# Mutational analysis of a minibinder against ribosome hibernation promoting factor

The target is bacterial ribosome hibernation promoting factor.

Target sequence: MTVHIVARHVKLTKALKDFIQERMDKLQHYFDNIIWAQVVLTVEKKSQGAEIVLHAARQTFQASAKTTDMYSSVDMCAEKIEKQIRKYKEKMKDHRVADEEPSVIQDYSLPPQGEIRFSVIKKVPVAPMTADDAALEMERMGYNFWMFMDQESNKIQVIFKRLDNTYGLLQPVKR

Starting binder sequence: SDEEREELFLQRKLFFVEYLYKQGKIDEARRAFEFVIKLYPKDMIREVIEEFRKDGQFSEEFAKFLEEILNQ

Structure prediction before any mutation:
Amino acid sequence: MTVHIVARHVKLTKALKDFIQERMDKLQHYFDNIIWAQVVLTVEKKSQGAEIVLHAARQTFQASAKTTDMYSSVDMCAEKIEKQIRKYKEKMKDHRVADEEPSVIQDYSLPPQGEIRFSVIKKVPVAPMTADDAALEMERMGYNFWMFMDQESNKIQVIFKRLDNTYGLLQPVKR
Amino acid sequence: SDEEREELFLQRKLFFVEYLYKQGKIDEARRAFEFVIKLYPKDMIREVIEEFRKDGQFSEEFAKFLEEILNQ
């Protein structure tokens, strides 16, 4: 596993670099075939943020944390990623559970009023383009989906990336 | 920001090219990087290569490999 550190407005001391490397090496113990790790460090006033992305052959694990201490932020990211790795490995090891459709009703813990909470609402401009162009835009920006206006139909469509690195396309139709 | 996200994803794609290169899969690394060139402005790619070279995160050999393809 190659570890890359991106420090923006952050002094990357040898101690901090060694700490990050040690934490990444521990994560590699839990999951074989990690290709690369990207560790992004940011500082805004009193907030010290870390984001860690681990890329494996078919899976990417990602976490972020902001605290008042960079070492704590890195530790929190590493712990979150470790939990994601364990959950992923449990699903892969239990192929009977993965082969069976979870069709039973699972959880009734929804809020009593059934309120849907939107933590992010973003207005995005859409321009006419082809589905091929939308795929390139999605790849360029690193999203796993992209909304665009199809040039031929003048309808909004959504392209998304499948796990096998092929693309899916959602096209509106009348009910 | 969109610029920061774009740069981070450019970096991640270069890390995958680096992986292929270190595995000795030179033809695959070249093809993967040629796709990267389609996605991002050459000036942006060149800046990222230089930053990671200066930081010692990319080897001089790998940086030259990328630059030769970029300047074709």
């Amino acid at each position: 596993m190659t570890v890359h550190i991106v420090a923006r407005h952050v002094k990357l001391t040898k101690a901090l670099k060694d700490f990050i490397q040690e934490r990444m090496d521990k994560l590699q113990h839990y999951f074989d075939n990690i290709i690369w790790a990207q560790v992004v460090l940011t500082v805004e006033k009193k907030s010290q943020g870390a984001e860690i992305v681990l890329h494996a052959a078919r899976q990417t694990f990602q976490a972020s944390a902001k605290t008042t201490d960079m070492y704590s932020s890195v530790d929190m990211c590493a712990e979150k990623i470790e939990k994601q790795i364990r959950k992923y490995k449990e699903k892969m090891k239990d192929h009977r559970v993965a082969d069976e459709e979870p069709s039973v009703i699972q959880d009734y813990s929804l809020p009593p009023q059934g309120e849907i909470r939107f933590s992010v609402i973003k207005k995005v401009p859409v321009a006419p383009m082809t589905a091929d162009d939308a795929a390139l835009e999605m790849e360029r920006m690193g999203y796993n989906f992209w909304m665009f206006m199809d040039q031929e139909s003048n309808k909004i469509q959504v392209i998304f990336k499948r796990l096998d690195n092929t693309y899916g396309l959602l096209q509106p139709v009348k009910r | 920001s969109d610029e920061e996200r774009e740069e981070l994803f450019l970096q991640r794609k270069l890390f995958f090219v680096e992986y292929l290169y270190k595995q000795g899969k030179i033809d695959e690394a070249r093809r993967a990087f040629e796709f990267v060139i389609k996605l991002y402005p050459k000036d942006m790619i060149r800046e990222v290569i230089e930053e990671f070279r200066k930081d010692g995160q990319f080897s001089e050999e790998f940086a030259k490999f990328l630059e030769e393809i970029l300047n074709q």

All structures, and all judgments of whether a mutation strengthens, weakens or preserves binding, are computed rather than measured.

## 1. F15W

The binder bearing F15W is predicted to stick to the target far worse than the starting sequence, which remains the working design. F15, in the binder's first helix, rests against target strand residues H4, W36 and Q38. With tryptophan the complex cannot be modelled reliably, so the new contacts are unknown; the larger ring may not fit this site.

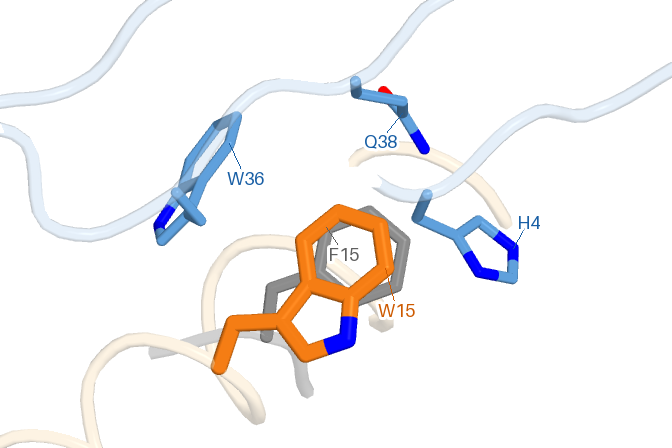
F15W beside target H4, W36 and Q38, with the old side chain gray, the new one orange and target residues blue. The close-ups each come from a single predicted structure, whose polar contacts are dashed; the description keeps to bonds found in a majority of the models.

## 2. F58L

With F58L introduced, predicted affinity falls, and the mutation is dropped. The binder's loop residue F58 lies against target H4, which leucine only grazes. Neighbouring Q57 loses its hold on H4, and binder L8 its backbone hydrogen bond to target Q38, although binder K38 gains contact with target L136. The aromatic ring probably helps seat the loop around the histidine.

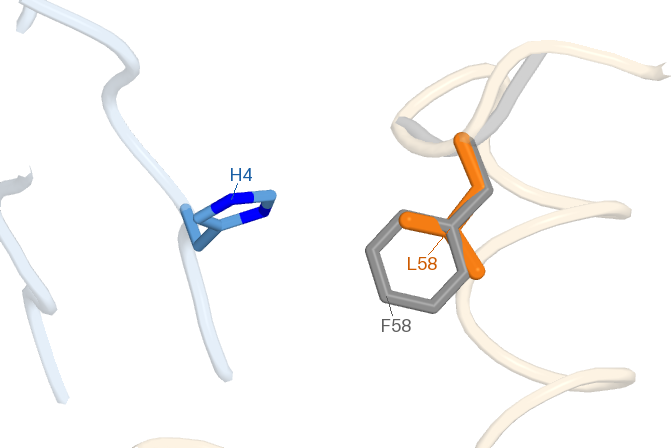
F58L with target H4.

## 3. Y19H

Carrying Y19H, the binder forms a predicted interaction that roughly matches that of the working design, and Y19 stays. Either ring at this first-helix position leans on target I35, and binder L8 gains contact with target V40. A smaller, more polar ring apparently serves about as well.

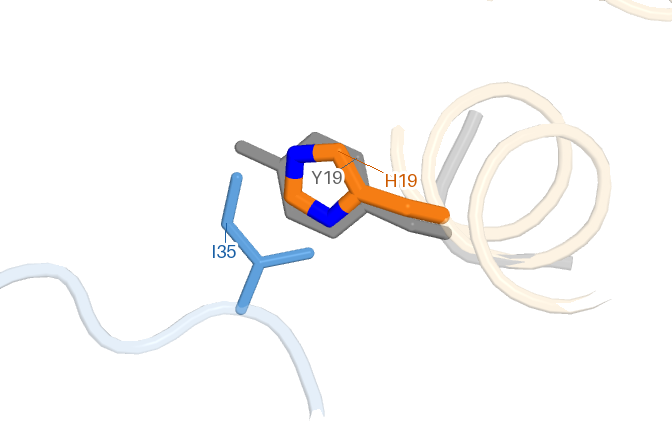
Y19H with target I35.

## 4. E7Y/R12K

The E7Y/R12K binder is expected to hold the target less well than the working design and is set aside. In the first helix, E7 forms a salt bridge with target R8, while R12 lies across target W36, Q38 and V53 and hydrogen-bonds to Q38. Tyrosine removes the acid, and lysine lacks arginine's flat guanidinium group. No dependable binding geometry emerges, and either mutation could be responsible.

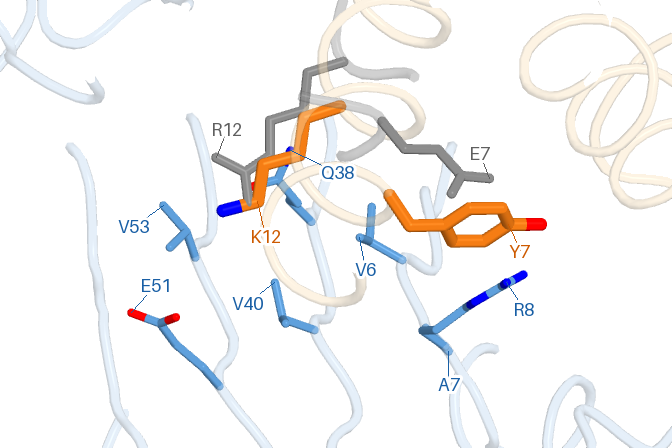
E7Y/R12K with target residues including R8, Q38 and V53.

## 5. E7D/Q11E

With E7D/Q11E, computed affinity falls steeply, and neither mutation is kept. Aspartate shortens the side chain that reaches target R8, while glutamate replaces the amide that hydrogen-bonds to target Q38 with a group that cannot ordinarily donate a hydrogen bond. Both are plausible costs, but the binder's placement is too uncertain to confirm either.

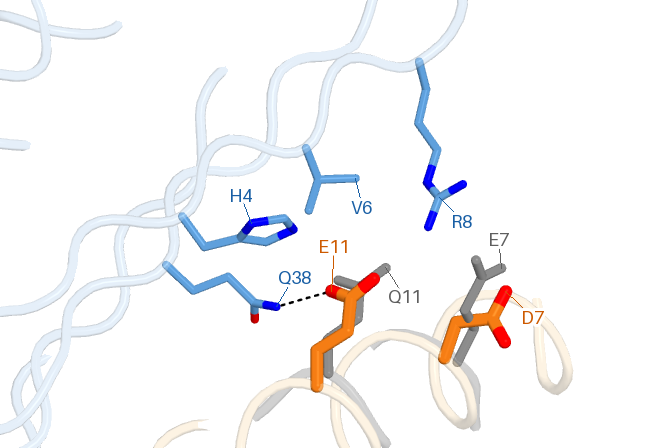
E7D/Q11E with target H4, V6, R8 and Q38.

## 6. D2I

Carrying D2I, the binder makes a modelled interaction about as strong as before, so the working design is unchanged. Aspartate and isoleucine both touch target M141 from the start of the first helix. The extra hydrophobicity brings no evident benefit, perhaps because the helix end is exposed.

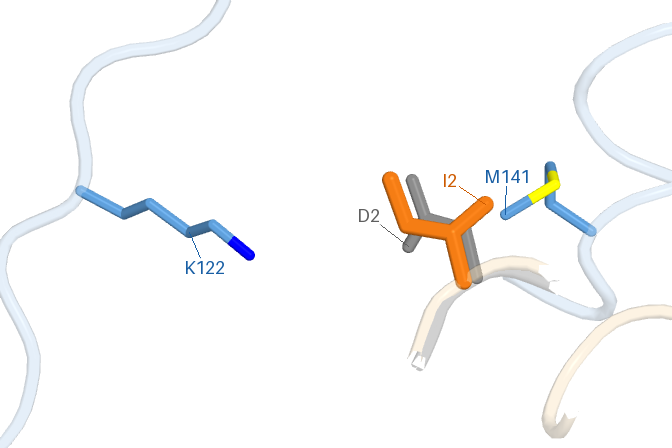
D2I with target K122 and M141.

## 7. F52Y

The binder bearing F52Y is predicted to stick less well than the working design, which keeps F52. This third-helix residue sits against target H4. The tyrosine variant yields no trustworthy model of the complex; its hydroxyl may be hard to accommodate where a plain ring fits.

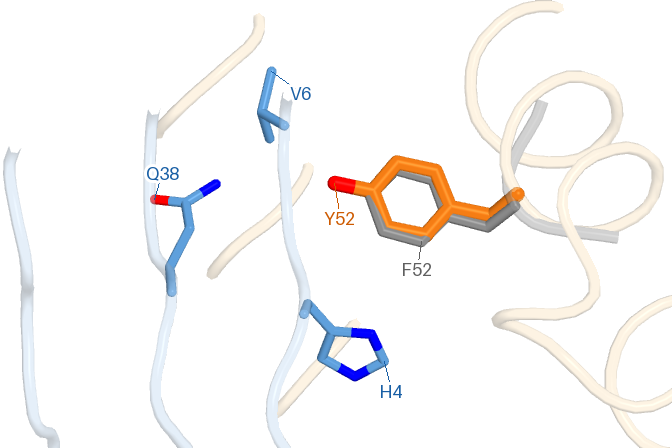
F52Y with target H4, V6 and Q38.

## 8. F16D

With F16D introduced, predicted affinity rises sharply, and this becomes the working design. In the first helix, F16 touches target I35, whereas D16 hydrogen-bonds to target W36, whose indole NH is a natural partner for a carboxylate. Binder K13 loses its hydrogen bond to the backbone of target E139. A short polar side chain appears to suit this site better than a bulky hydrophobic one.

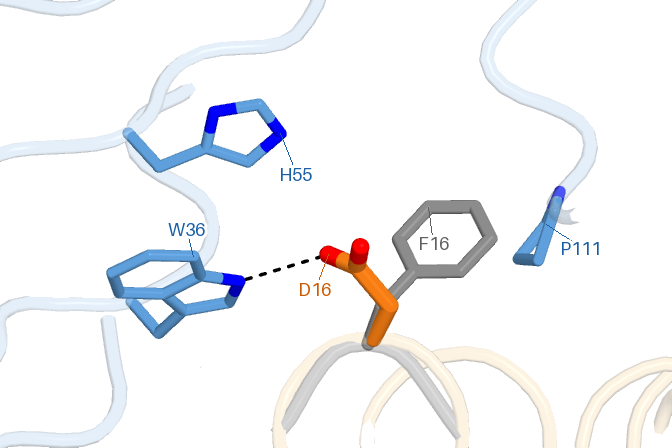
F16D with target W36, H55 and P111, the old binder superposed on the new pose.

## 9. F15L

Carrying F15L, the binder forms a far weaker predicted interaction than the working design, and F15 stays. Leucine keeps contact with target W36 but not H4 or Q38. Binder L8, E18 and K22 lose their hydrogen bonds to target Q38, H4 and T2, respectively, despite gains elsewhere by binder R5, Q11 and K13. Taken with F15W, this suggests a site closely matched to phenylalanine.

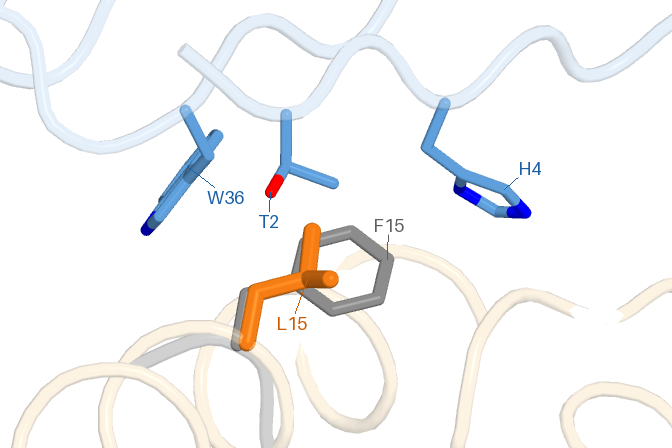
F15L with target T2, H4 and W36, the old binder superposed on the new pose.

## 10. L20F/Q57L

The L20F/Q57L binder is expected to stick far worse than the working design and is discarded. Neither residue at position 20 touches the target consistently. In the binder's loop, Q57 hydrogen-bonds to target H4 and the backbone of I5, whereas leucine merely rests against T2 and H4. Binder L8 and E18 also lose their hydrogen bonds. The missing amide is a likely cause, though L20F may contribute.

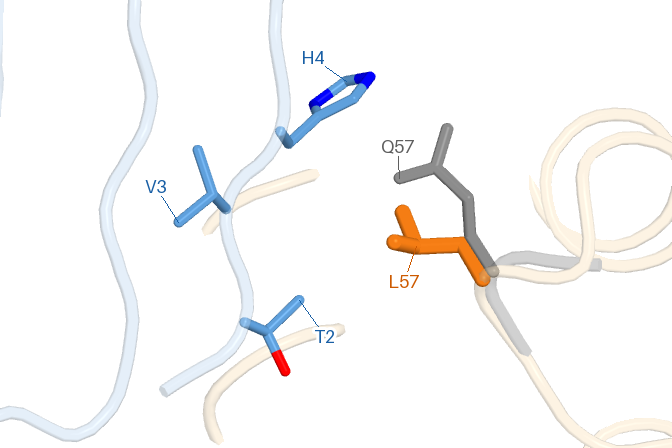
Q57L with target T2, V3 and H4, the old binder superposed on the new pose.

## 11. F52S

With F52S, modelled affinity drops heavily, and F52 is retained. Serine has no lasting contact with the target where phenylalanine meets H4, and the hydrogen bonds from binder L8, E18 and K22 disappear. Since tyrosine also fares worse, the position seems to need both bulk and a nonpolar tip.

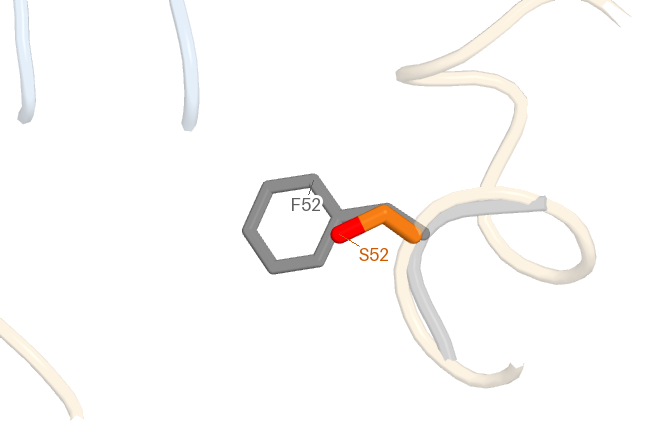
F52S, with the old binder superposed on the new pose and no target residue near enough to draw.

## 12. D16E

Carrying D16E, the binder makes a weaker computed interaction than the working design, so D16 stays. Glutamate keeps the hydrogen bond to target W36 and adds another to H55, and binder K13 regains the backbone of target E139. These contacts do not explain the decline; the longer, more flexible side chain may cost more to hold in place.

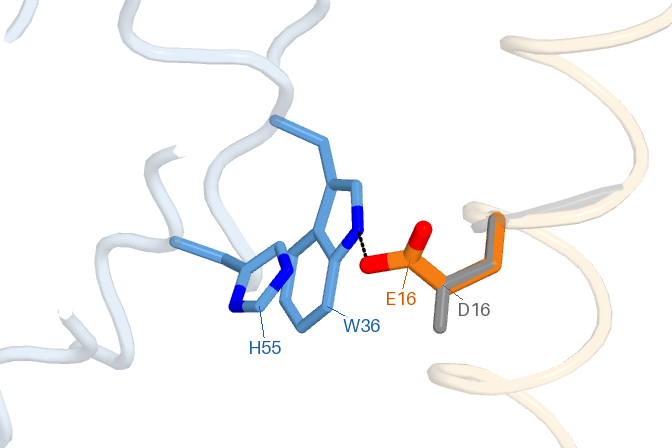
D16E with target W36 and H55, the old binder superposed on the new pose.

## 13. L20I

The binder bearing L20I is predicted to stick about as well as the working design, which keeps L20. Neither isomer at this first-helix position makes persistent contact with the target, consistent with the neutral result.

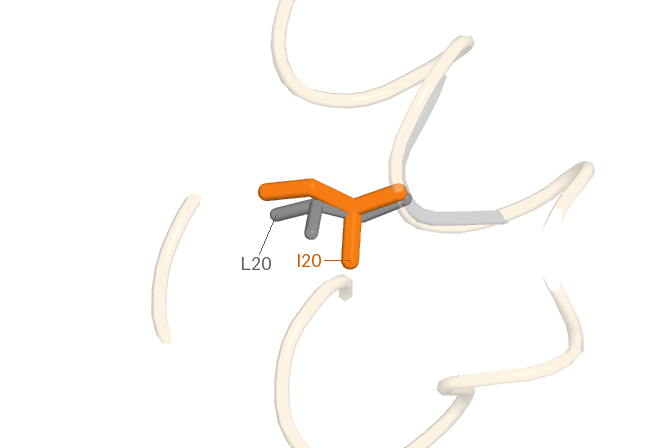
L20I, with the old binder superposed on the new pose and no target residue within drawing range.

## 14. Q57F

With Q57F introduced, predicted affinity falls markedly, and the mutation is not adopted. The ring lies against target V3 and H4 but cannot replace glutamine's hydrogen bonds to H4 and the I5 backbone. Binder L8, E18 and K22 lose theirs too. This single mutation supports the inference from design 10 that the target's strand needs a polar partner here.

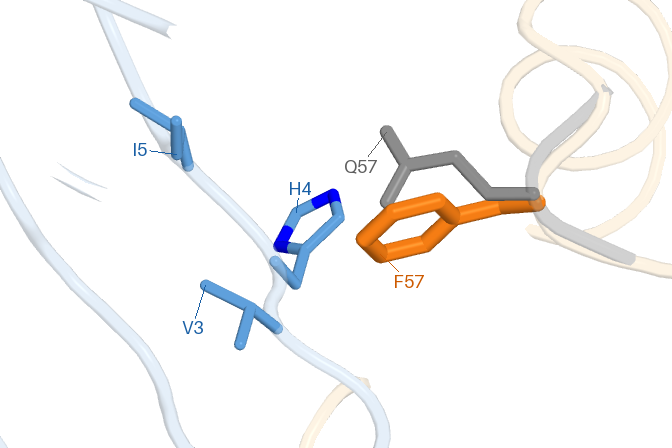
Q57F with target V3, H4 and I5, the old binder superposed on the new pose.

## 15. E18K/A32F

Carrying E18K/A32F, the binder forms a much weaker predicted interaction, and the working design stands. E18 hydrogen-bonds to target H4, while lysine only brushes T2. Position 32, in the second helix, stays off the interface with either residue. The binder shifts, and its L8, R12 and F15 lose contacts with target Q38. Charge reversal or added bulk within the binder could each account for this.

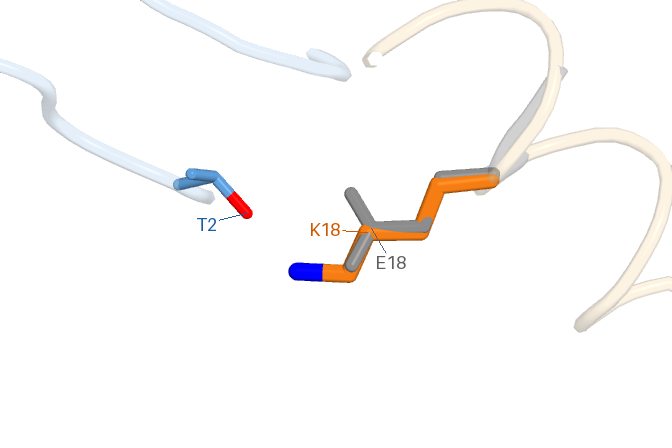
E18K with target T2, the old binder superposed on the new pose.

## 16. R12Y/R31Y

The R12Y/R31Y binder is expected to stick far worse than the working design and is not carried forward. Y12 preserves arginine's contacts with target W36 and Q38, including the hydrogen bond, but not with V53. Position 31, in the second helix, has no regular target partner before or after. The binder moves, and its L8 loses the backbone bond to target Q38. The effects of the two mutations cannot be separated.

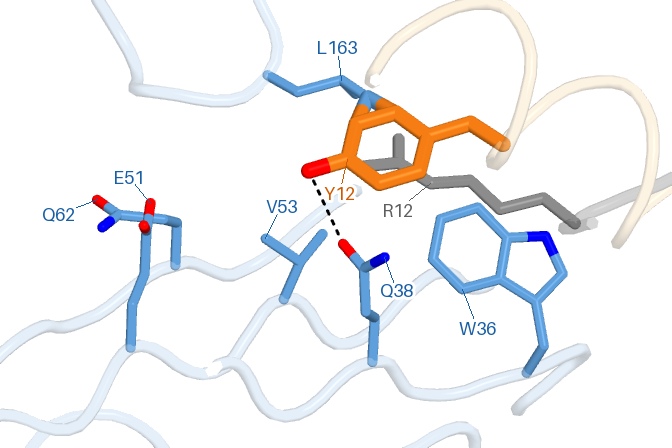
R12Y with target residues including W36, Q38 and V53.

## 17. F9V/Y21F

With F9V/Y21F, predicted affinity rises, and both mutations enter the working design. F9 touches target M141 and G142 in the starting complex but no longer does so consistently once D16 is present; V9 restores those contacts. Position 21, also in the first helix, stays clear of the target as either residue. Compact valine may fit this surface better, though neither mutation is tested alone.

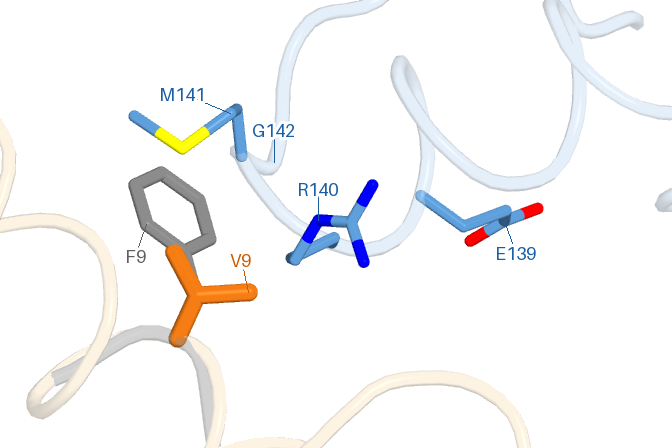
F9V with target E139, R140, M141 and G142, the old binder superposed on the new pose.

## The final design and what the target favors

The best design carries F9V/F16D/Y21F. It is predicted to bind far better than the starting sequence, and its interface is modelled with confidence.

Final binder sequence: SDEEREELVLQRKLFDVEYLFKQGKIDEARRAFEFVIKLYPKDMIREVIEEFRKDGQFSEEFAKFLEEILNQ

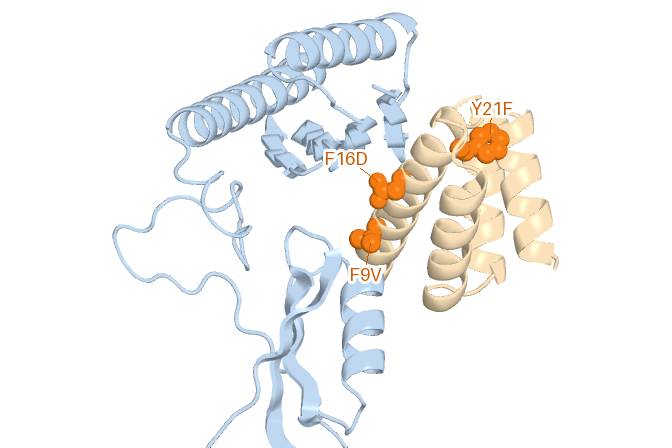
The final complex, with the target pale blue, the binder pale orange and the mutated side chains as orange spheres.

The predictions favor a binder that closely fits the target's strand residues H4, W36 and Q38. Around H4, they favor phenylalanine at binder positions 15, 52 and 58, and glutamine at 57 to hydrogen-bond with the histidine and the I5 backbone. Facing W36, position 16 does best with the short carboxylate of aspartate. Binder E7, Q11, R12 and E18, which engage target R8, Q38 and H4, appear worth keeping, although each is mutated only in a pair.

A second patch, target L136 and E139 to Y143, is met by binder residues including R5, K13, F35, L39 and Y40, all untested, and by position 9, where a small hydrophobic residue seems suitable. Positions 2, 19 and 20 tolerate the single substitutions tried. The predictions argue against resizing the phenylalanines around H4, making position 57 hydrophobic or lengthening the acid at 16, even when the replacement adds contacts.